# Mutating a Minibinder Against a Syntrophin PH Domain-Containing Protein

The target was a syntrophin C-terminal PH domain-containing protein from Neoptera.

Target sequence: MKLYNRNFSVSDRIEYMGWVNEGVINNNQPWQNYKPRFLALKGADLMLFDSPPLNVMDWDKCPLIFKVYQTMFRVVKESENVDERQHCFLVQTSGQDSRYLSVETRQELLRIENAWHCSVCTAVMKLGSKTFTVSYGGKTAGLTLDWNLGFSLHEAESKIPVWQYKFSQLRGSSDDGKSKLKLHFQDTETRAIETKELECSILQSLLFCMHAFLTAKVASVDPTFLCSMIP

Starting binder sequence: MKKEEKKKKARKELRKLFRKWRDEASDSEDDDDDDDDDDGGSKKRRLDPREFSKDYMSILQILIIMLDLYFDDEDDKR

In silico complex, binder last:
């Protein structure tokens, strides 16, 4: 019967799939030509195919896969359009790589954006935690983003964090766009601001993941948060 | 006024601001963000990752504020 196949796909909810047009970079002038792509948001993955997958094997052979919590979605303002195309968006991935995409209607653009937010929230809750190698005080350390515990910093092999703050204790952040990050936490007992200076060679991935956890945390305490953001 | 009611009002206000920010990105209003579109001059420009960083920081600040408000309500445990 069909029951076995449905059980295997429970964790792989598809929040969106459909055709998009991707701008083709030619020399130093991107978006002169467009290539049709089939975009899917499935489980924790943002997937781009040359044509729609028709079976399990096609899904397994997706040529371009990104974890949604390591991406950033941005609607392109009309003033930022590079040509006559409307309803454009950017998906920024690792290493300052960006993909310029468009769809045929504004309604479809908003559906993709909402689906991306939903995928991000589901993905980080299922992931639970993610650790980044950082430099803290000149020493190699691990910075963990944990669904339950928030931020924690661990030196090598230590089971006790150097510091730990819940997501709700974060008051601000700043970065140099390269590797340096400052996080400002408020201590609940003293109410003092504690500033933590970090260096991370994959800073952008850390920032996107941080955004993903913060977004999901807000959505978890306000179930209408993402839905109310759709016009 | 109850602490809960103040937080509910603040959450409403922040959601309203967040929606306004998204609408300005969509062109549904005369978005006077004073972006680079006045000084863009040329339409065929490369996207700058620093532009994304600016937008990201704005979203992050809204999220930080909302988390502070939401968890103050329920988890006055420290």
């Amino acid at each position: 019967m069909k029951l076995y196949n449905r059980n295997f796909s429970v964790s792989d909810r598809i929040e969106y799939m459909g055709w998009v047009n991707e701008g083709v970079i030619n020399n130093n002038q991107p978006w002169q030509n467009y290539k049709p792509r089939f975009l899917a948001l499935k489980g924790a993955d943002l997937m781009l195919f040359d044509s729609p997958p028709l079976n399990v094997m096609d899904w397994d052979k997706c040529p371009l896969i990104f974890k949604v919590y390591q991406t950033m979605f941005r609607v392109v303002k009309e003033s930022e359009n590079v040509d006559e195309r409307q309803h454009c968006f950017l998906v920024q991935t690792s290493g300052q790589d960006s993909r310029y995409l468009s769809v045929e209607t504004r309604q479809e653009l908003l559906r993709i954006e909402n689906a991306w937010h939903c995928s991000v929230c589901t993905a980080v809750m299922k992931l639970g935690s993610k650790t980044f190698t950082v430099s803290y005080g000149g020493k190699t350390a691990g910075l963990t983003l944990d669904w339950n515990l928030g931020f924690s910093l661990h030196e090598a092999e230590s089971k006790i964090p150097v510091w730990q703050y819940k997501f709700s204790q974060l008051r601000g952040s700043s970065d140099d766009g390269k590797s340096k990050l400052k996080l400002h936490f408020q201590d609940t007992e003293t109410r003092a601001i504690e500033t933590k200076e970090l260096e991370c060679s994959i800073l952008q991935s850390l920032l996107f993941c941080m955004h993903a956890f913060l977004t999901a945390k807000v959505a978890s305490v306000d179930p209408t948060f993402l839905c109310s953001m759709i016009p | 006024m109850k602490k809960e009611e103040k937080k509910k009002k603040a959450r409403k206000e922040l959601r309203k601001l967040f929606r306004k920010w998204r609408d300005e990105a969509s062109d549904s209003e005369d978005d006077d963000d004073d972006d680079d579109d006045d000084d863009g001059g040329s339409k065929k420009r490369r996207l700058d990752p620093r532009e994304f960083s600016k937008d990201y920081m704005s979203i992050l600040q809204i999220l930080i504020i909302m988390l502070d408000l939401y968890f103050d309500d329920e988890d006055d445990k420290r």

All structures and binding effects described here were computed, and none was measured.

## Step 1. Ile64Val + Asp68Glu

The Ile64Val + Asp68Glu variant's predicted affinity matched that of the starting design, which remained the reference. In the binder's second helix, Ile64 had rested against target Leu170, Arg171 and Gly172; the shorter valine lost only Gly172. Glu68 preserved the aspartate's salt bridge to target Arg171. Although the pose shifted, both mutations conserved the local chemistry, which may explain the tolerance.

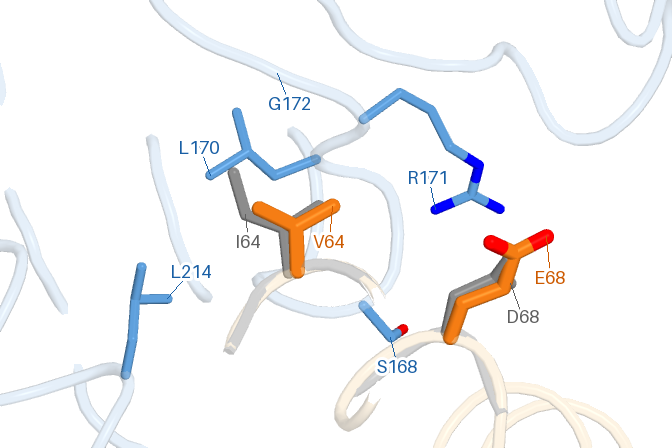
Ile64Val + Asp68Glu near target Leu170, Arg171 and Gly172, with old side chains in gray, new ones in orange and target residues in blue. Throughout, dashed lines are the polar contacts of just the one model drawn; the discussion ignores those that don't recur across predictions.

## Step 2. Arg19Gln

After Arg19Gln, the binder was predicted to bind as before, and the reference stood. Arg19, in the first helix, had lain against target Ser228 and Met229 and hydrogen-bonded to the Ser228 backbone. Glutamine made no lasting contact, so those interactions apparently contributed little.

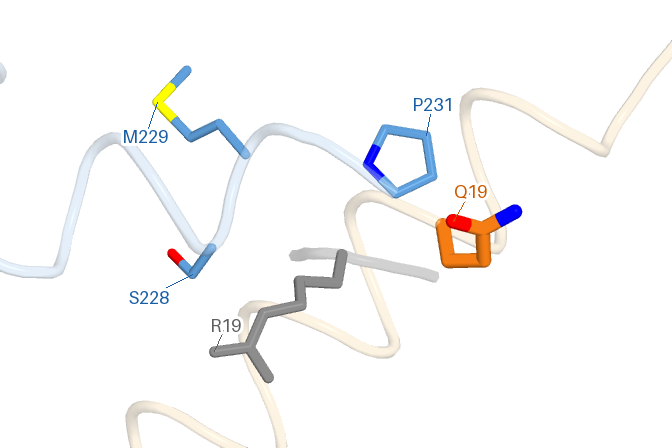
Arg19Gln beside target Ser228, Met229 and Pro231.

## Step 3. Lys43Arg + Arg45Lys

The modelled Lys43Arg + Arg45Lys complex was about as tight as the reference, which was retained. Both loop mutations preserved positive charge. Position 43 had no stable contact with either side chain, while position 45 went from grazing target Glu80 to grazing Ser79 and Glu80.

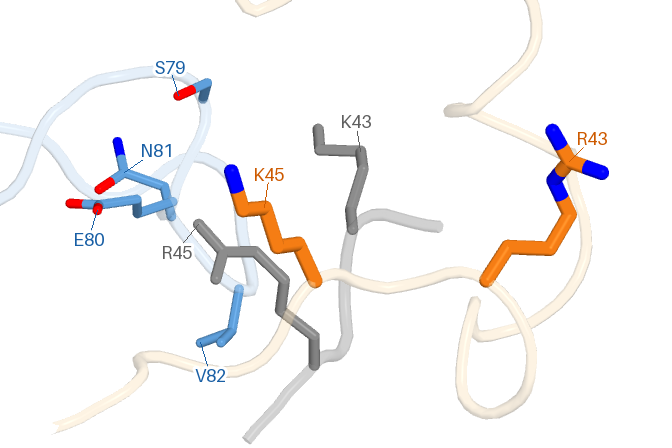
Lys43Arg + Arg45Lys near target Ser79, Glu80, Asn81 and Val82.

## Step 4. Phe18Tyr + Leu63Gly

Phe18Tyr + Leu63Gly was a probable severe impairment and was discarded. Binder Phe18 had touched target Met229, and Leu63 had nestled among target His211, Leu214, Thr215, Val218 and Phe225. The variant could not be placed reliably, so its contacts were unknown. Glycine removes the side chain and destabilizes helices, making it a plausible culprit, but the tyrosine's added hydroxyl could also have mattered.

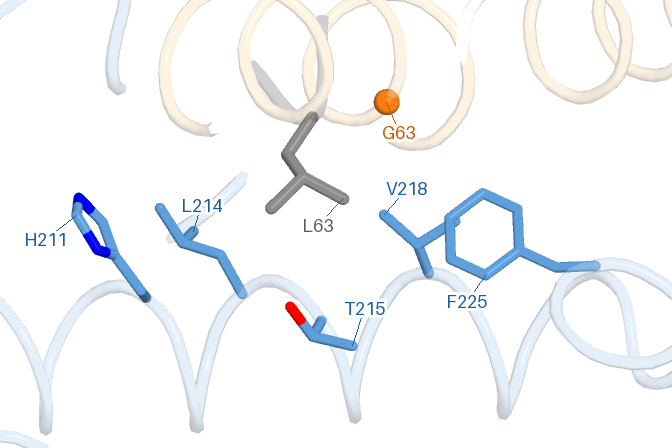
Leu63Gly beside target His211, Leu214, Thr215, Val218 and Phe225.

## Step 5. Leu14Phe

The Leu14Phe variant's predicted affinity increased, and it became the reference. Leu14, in the first helix, had made no persistent contact, whereas phenylalanine reached target Phe225 and Met229. The larger ring probably helped by covering this nonpolar patch.

The pose also shifted. Binder Trp21 gained packing with target Met72 and a backbone hydrogen bond to Lys77, and binder Arg22 met target Val75. The salt bridge from binder Arg15 to target Asp222 was lost.

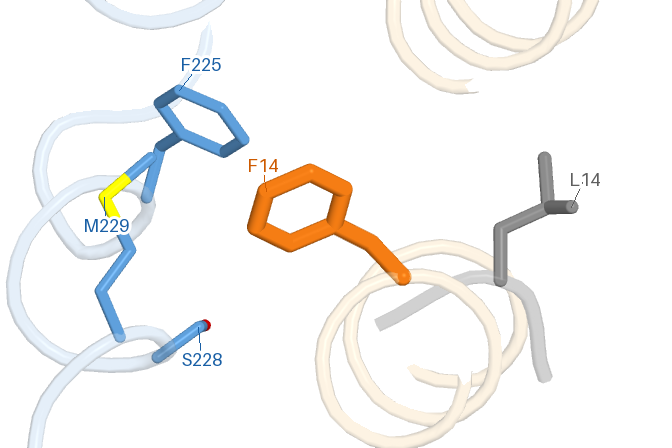
Leu14Phe beside target Phe225, Ser228 and Met229.

## Step 6. Arg11Ile + Phe14Trp

After Arg11Ile + Phe14Trp, the binder was expected to bind more loosely, and neither mutation was kept. Arg11 had formed a salt bridge to target Asp222 and a hydrogen bond to Thr224, while Phe14 had covered target Phe225 and Met229. Neither replacement held a contact. Tryptophan may have been too bulky for the patch, although the two losses could not be separated here.

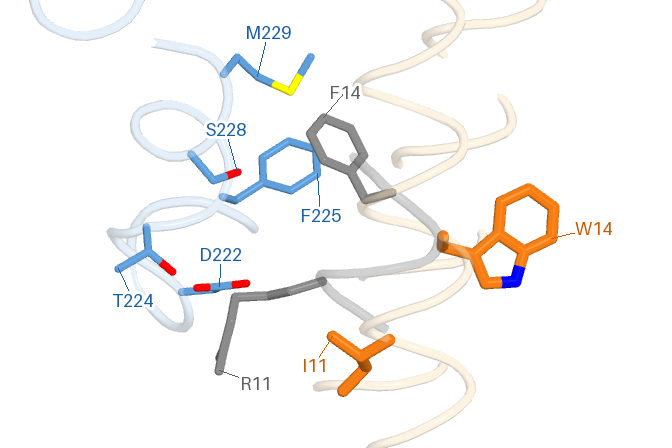
Arg11Ile + Phe14Trp near target Asp222, Thr224, Phe225 and Met229.

## Step 7. Arg11Leu + Leu47Asn

The Arg11Leu + Leu47Asn complex was computed to be as tight as the reference and did not replace it. Leu11 exchanged the arginine's polar bonds for packing against target Phe225 and Ser228. In the loop, Asn47 gave up the leucine's contacts with target Val76, Glu80 and Tyr100 but hydrogen-bonded to the Ser79 backbone. The Arg11 salt bridge thus seemed replaceable, which cast more suspicion on tryptophan in step 6.

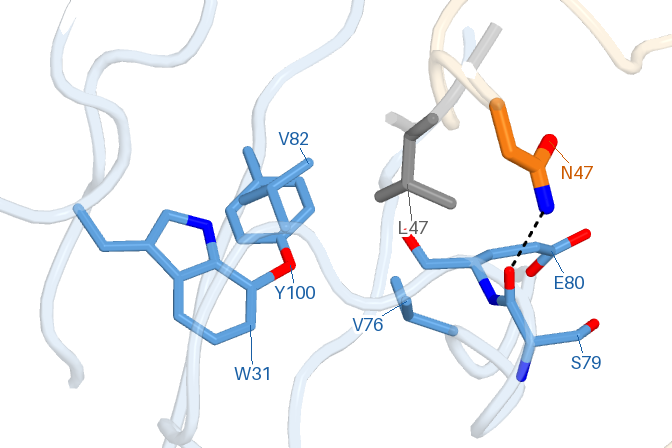
Leu47Asn near target Val76, Ser79, Glu80 and Tyr100.

## Step 8. Met57Lys

Met57Lys was a probable wash and was not adopted. Met57, in the second helix, had only brushed target Ser173 and Asp175. Lysine hydrogen-bonded to the Asp175 backbone, but binder Tyr56 lost contact with target Phe208, perhaps offsetting any gain.

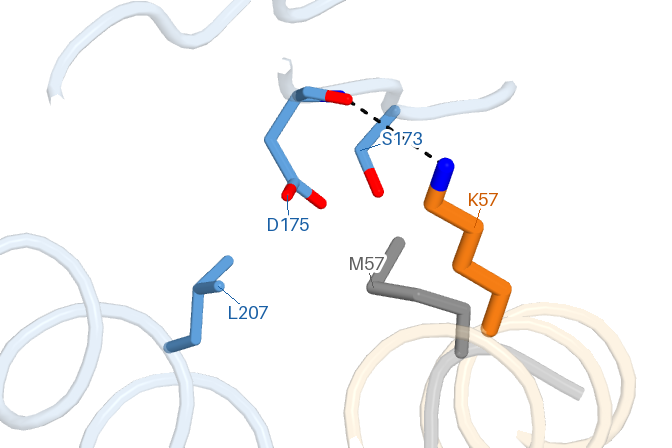
Met57Lys near target Ser173, Asp175 and Leu207.

## Step 9. Asp37Ser

The Asp37Ser variant's predicted affinity was maintained, leaving the reference unchanged. Neither residue engaged the target from this position in the binder's acidic loop. The backbone hydrogen bond from binder Trp21 to target Lys77 disappeared without evident cost.

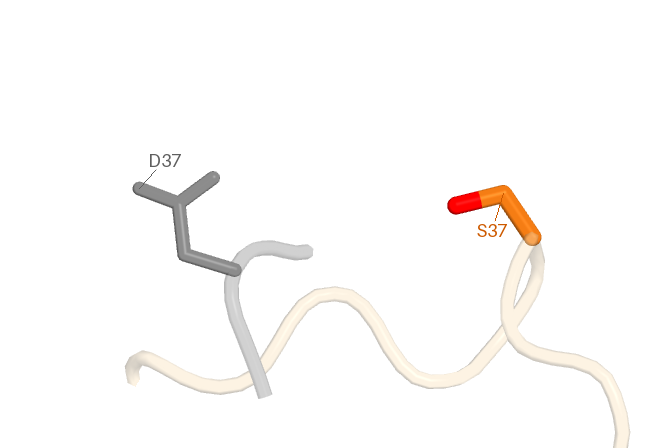
Asp37Ser, with the old binder laid onto the new pose and no target residue close enough to draw.

## Step 10. Glu74Val

After Glu74Val, the binder was expected to bind much as before, so glutamate stayed. In the binder's tail, Glu74 had lacked a steady partner, whereas valine touched target Val221. Elsewhere, binder Phe52 traded target Arg74 and Gln92 for Gln204 and Leu207. The added nonpolar contact brought no apparent net benefit.

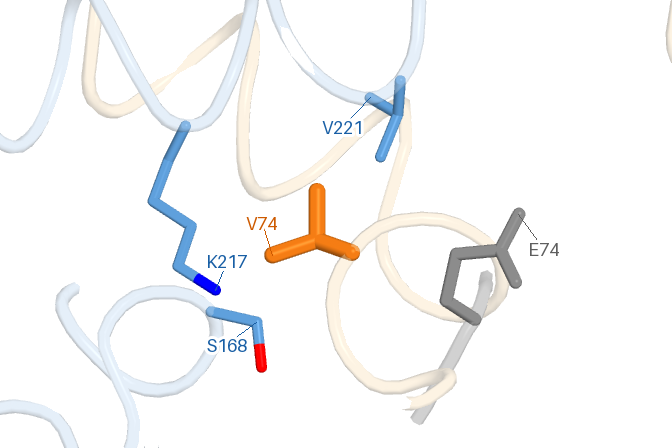
Glu74Val near target Ser168, Lys217 and Val221, with the old binder laid onto the new pose.

## Step 11. Trp21Tyr + Leu67Val

The Trp21Tyr + Leu67Val complex was predicted to be far tighter than the reference and took its place. Binder Trp21 had touched target Met72, with its backbone bonded to Lys77. Tyrosine lay against both Met72 and Arg74 and hydrogen-bonded to the backbone of Phe73, in a target strand. In the second helix, Val67 kept the leucine's contacts with target Phe167 and Leu214 but relinquished Lys217 and Val218.

The binder's loop also found new partners: Leu47 met target Ile25, and the backbones of Arg50 and Glu51 bonded to target Gln204 and Arg74, respectively. Binder Asp55 lost its salt bridge to Arg74. A slimmer ring with a hydroxyl may have suited the strand, and a smaller residue at 67 may have eased the fit, but neither mutation was tested alone.

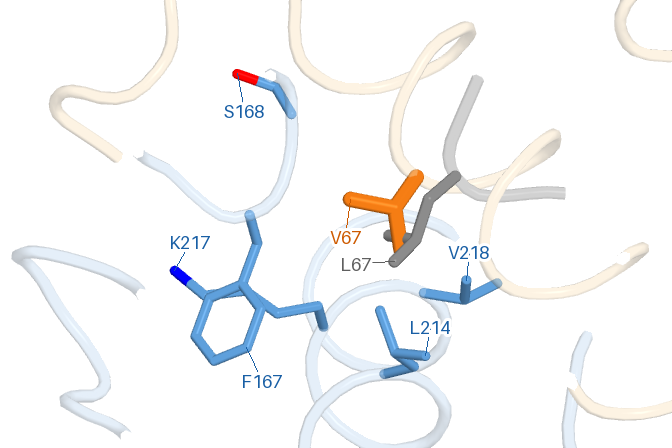
Leu67Val beside target Phe167, Leu214, Lys217 and Val218.

## Step 12. Arg46Tyr

Arg46Tyr probably made no difference to predicted binding and was set aside. Arg46 had hydrogen-bonded to Asn27 in a target loop, while tyrosine merely skimmed target Asn28 and Val82. Binder Leu47 also lost target Ile25, suggesting that these loop contacts were dispensable.

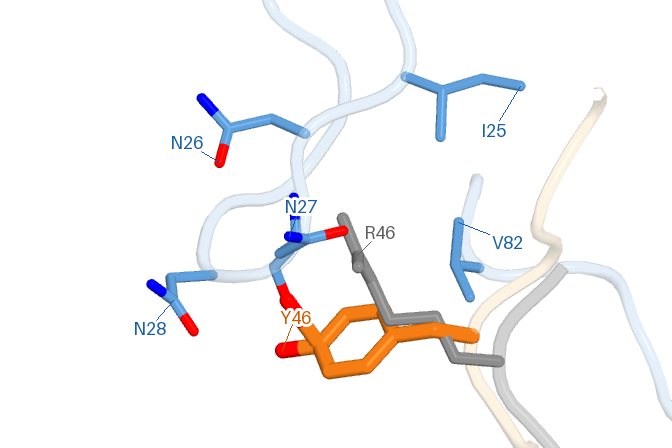
Arg46Tyr near target Ile25, Asn27, Asn28 and Val82.

## Step 13. Lys20Ser

The Lys20Ser variant's predicted affinity fell sharply, and lysine was retained. Binder Lys20 had bonded to target Lys77 only through its backbone. In a shifted pose, serine instead touched target Leu109 and Leu110 and hydrogen-bonded to Glu113. Binder Tyr21 lost target Met72 and Phe73, and binder Arg22 lost Val75. Serine favors helices less than lysine does and may have disturbed this end of the first helix, costing more than its new contacts returned.

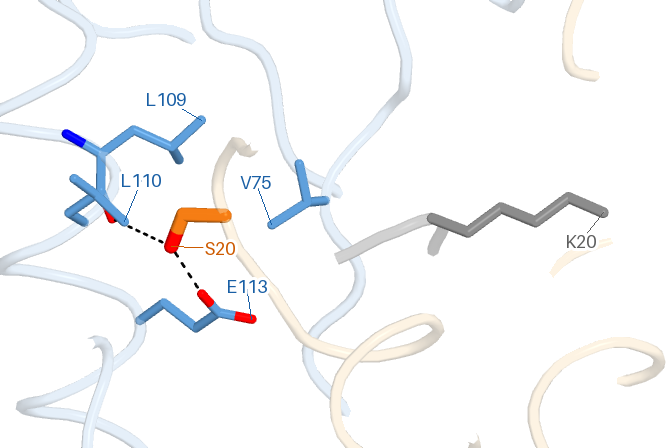
Lys20Ser near target Val75, Leu109, Leu110 and Glu113, with the old binder laid onto the new pose.

## Step 14. Tyr21Arg + Phe71Tyr

After Tyr21Arg + Phe71Tyr, the binder was expected to bind much more loosely, and both mutations were dropped. Arg21 lost the tyrosine's hold on target Met72, Phe73 and Arg74, only grazing Val75 and Lys77. Tyr71 kept the phenylalanine's packing against target Lys217 and Val221 and added hydrogen bonds to Ser220 and the Lys217 backbone. Position 21 was therefore the likelier cause, though unproven, since an aromatic ring had given way to a positive charge near target Arg74 and Lys77.

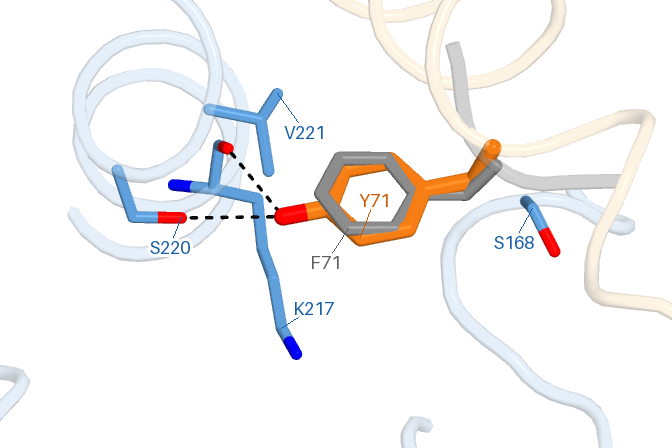
Phe71Tyr beside target Ser168, Lys217, Ser220 and Val221.

## Step 15. Glu51Gln + Phe52Tyr

The modelled Glu51Gln + Phe52Tyr complex held about as tightly as the reference, which stayed in place. Binder position 51 bonded to target Arg74 and Gln92 through its backbone, and glutamine preserved this arrangement. Tyr52 still lay against target Gln204 and Leu207, exchanging Phe208 contact for a hydrogen bond to Asp175 in an apparently even trade.

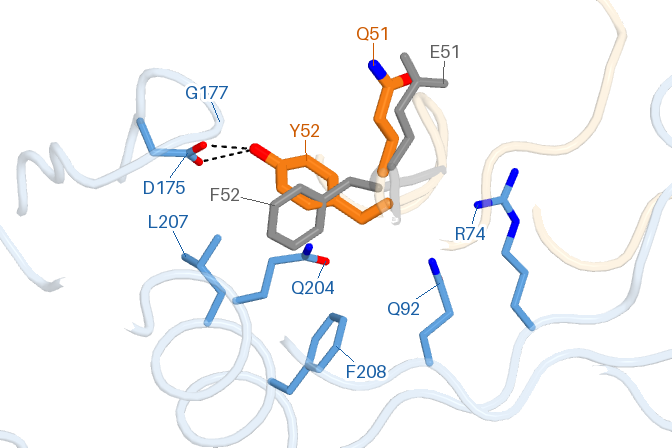
Glu51Gln + Phe52Tyr near target Arg74, Gln92, Asp175, Gln204, Leu207 and Phe208.

## Step 16. Lys43Glu + Asp73Arg

Lys43Glu + Asp73Arg was a probable impairment and was not carried forward. Both mutations reversed charges in binder loops. Lys43 had only skirted target Ser79, and Asp73, Glu43 and Arg73 had no stable partners, so local contacts did not explain the result. Farther away, binder Phe18 lost target Glu113 and His117, and binder Tyr21 lost Met72.

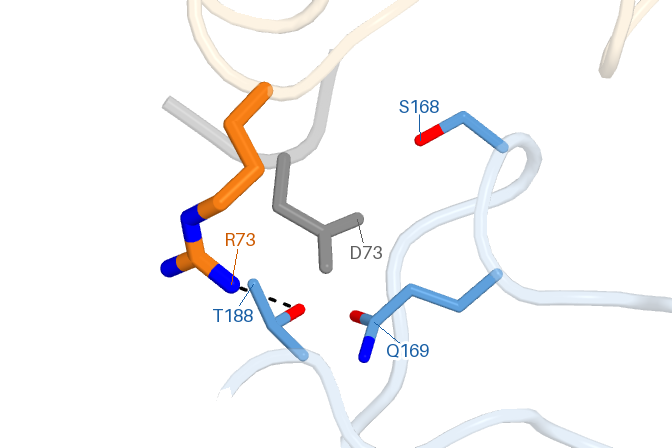
Asp73Arg near target Ser168, Gln169 and Thr188.

## Step 17. Phe18Ile

The Phe18Ile variant's predicted affinity decreased steeply, and the reference was kept. From the first helix, Phe18 had spanned target Glu113, His117 and Met229. Isoleucine made only glancing contact with Met229, and binder Tyr21 again lost target Met72. The shorter, branched side chain was hydrophobic but apparently lacked the ring's reach and flat surface.

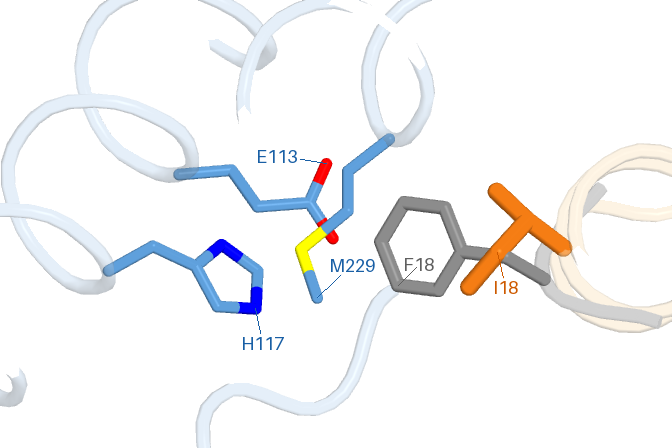
Phe18Ile near target Glu113, His117 and Met229.

## The resulting design

The best design was the reference from step 11, carrying Leu14Phe + Trp21Tyr + Leu67Val. It had a confidently modelled interface and was predicted to bind far better than the starting design.

Final binder sequence: MKKEEKKKKARKEFRKLFRKYRDEASDSEDDDDDDDDDDGGSKKRRLDPREFSKDYMSILQILIIMVDLYFDDEDDKR

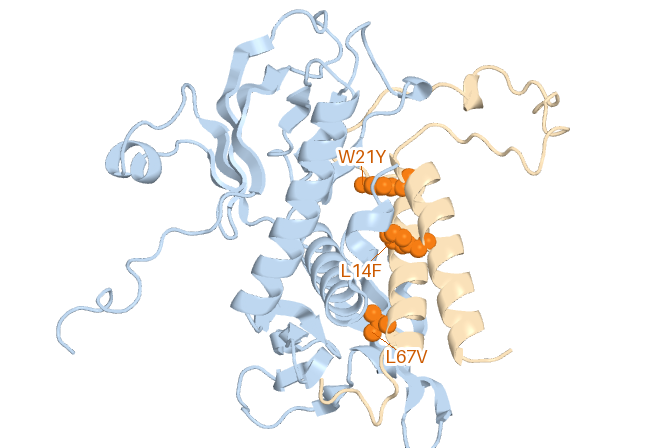
The final complex, with the target in pale blue, the binder in pale orange and side chains that differ from the start as orange spheres.

## What the target wanted from a binder

The predictions favored aromatic residues along the binder's first helix: Phe14 against target Phe225 and Met229, Phe18 across Glu113, His117 and Met229, and Tyr21 against the strand from Met72 to Arg74. Single mutations supported both phenylalanines, whereas Tyr21 shared its credit with Val67. Lysine was preferred to serine at position 20, possibly because it kept its neighbors in place.

The second helix presented largely nonpolar side chains to the target surface from Leu207 to Phe225, through Tyr56, Leu60, Leu63, Met66, Val67 and Tyr70, with Phe71 just beyond. Nearby, an aliphatic residue at 64 and an acid at 68 complemented target Leu170 and Arg171. Binder positions 19, 37, 46, 57 and 74 tolerated substitution without predicted gain.

The predictions argued most clearly against Phe18Ile and Lys20Ser. Phe14Trp, Tyr21Arg, Leu63Gly and the loop charge reversals also appeared in disfavored variants, though only in pairs. Overall, the models favored well-fitted rings and intact nonpolar packing over extra hydrogen bonds at the edge of the interface.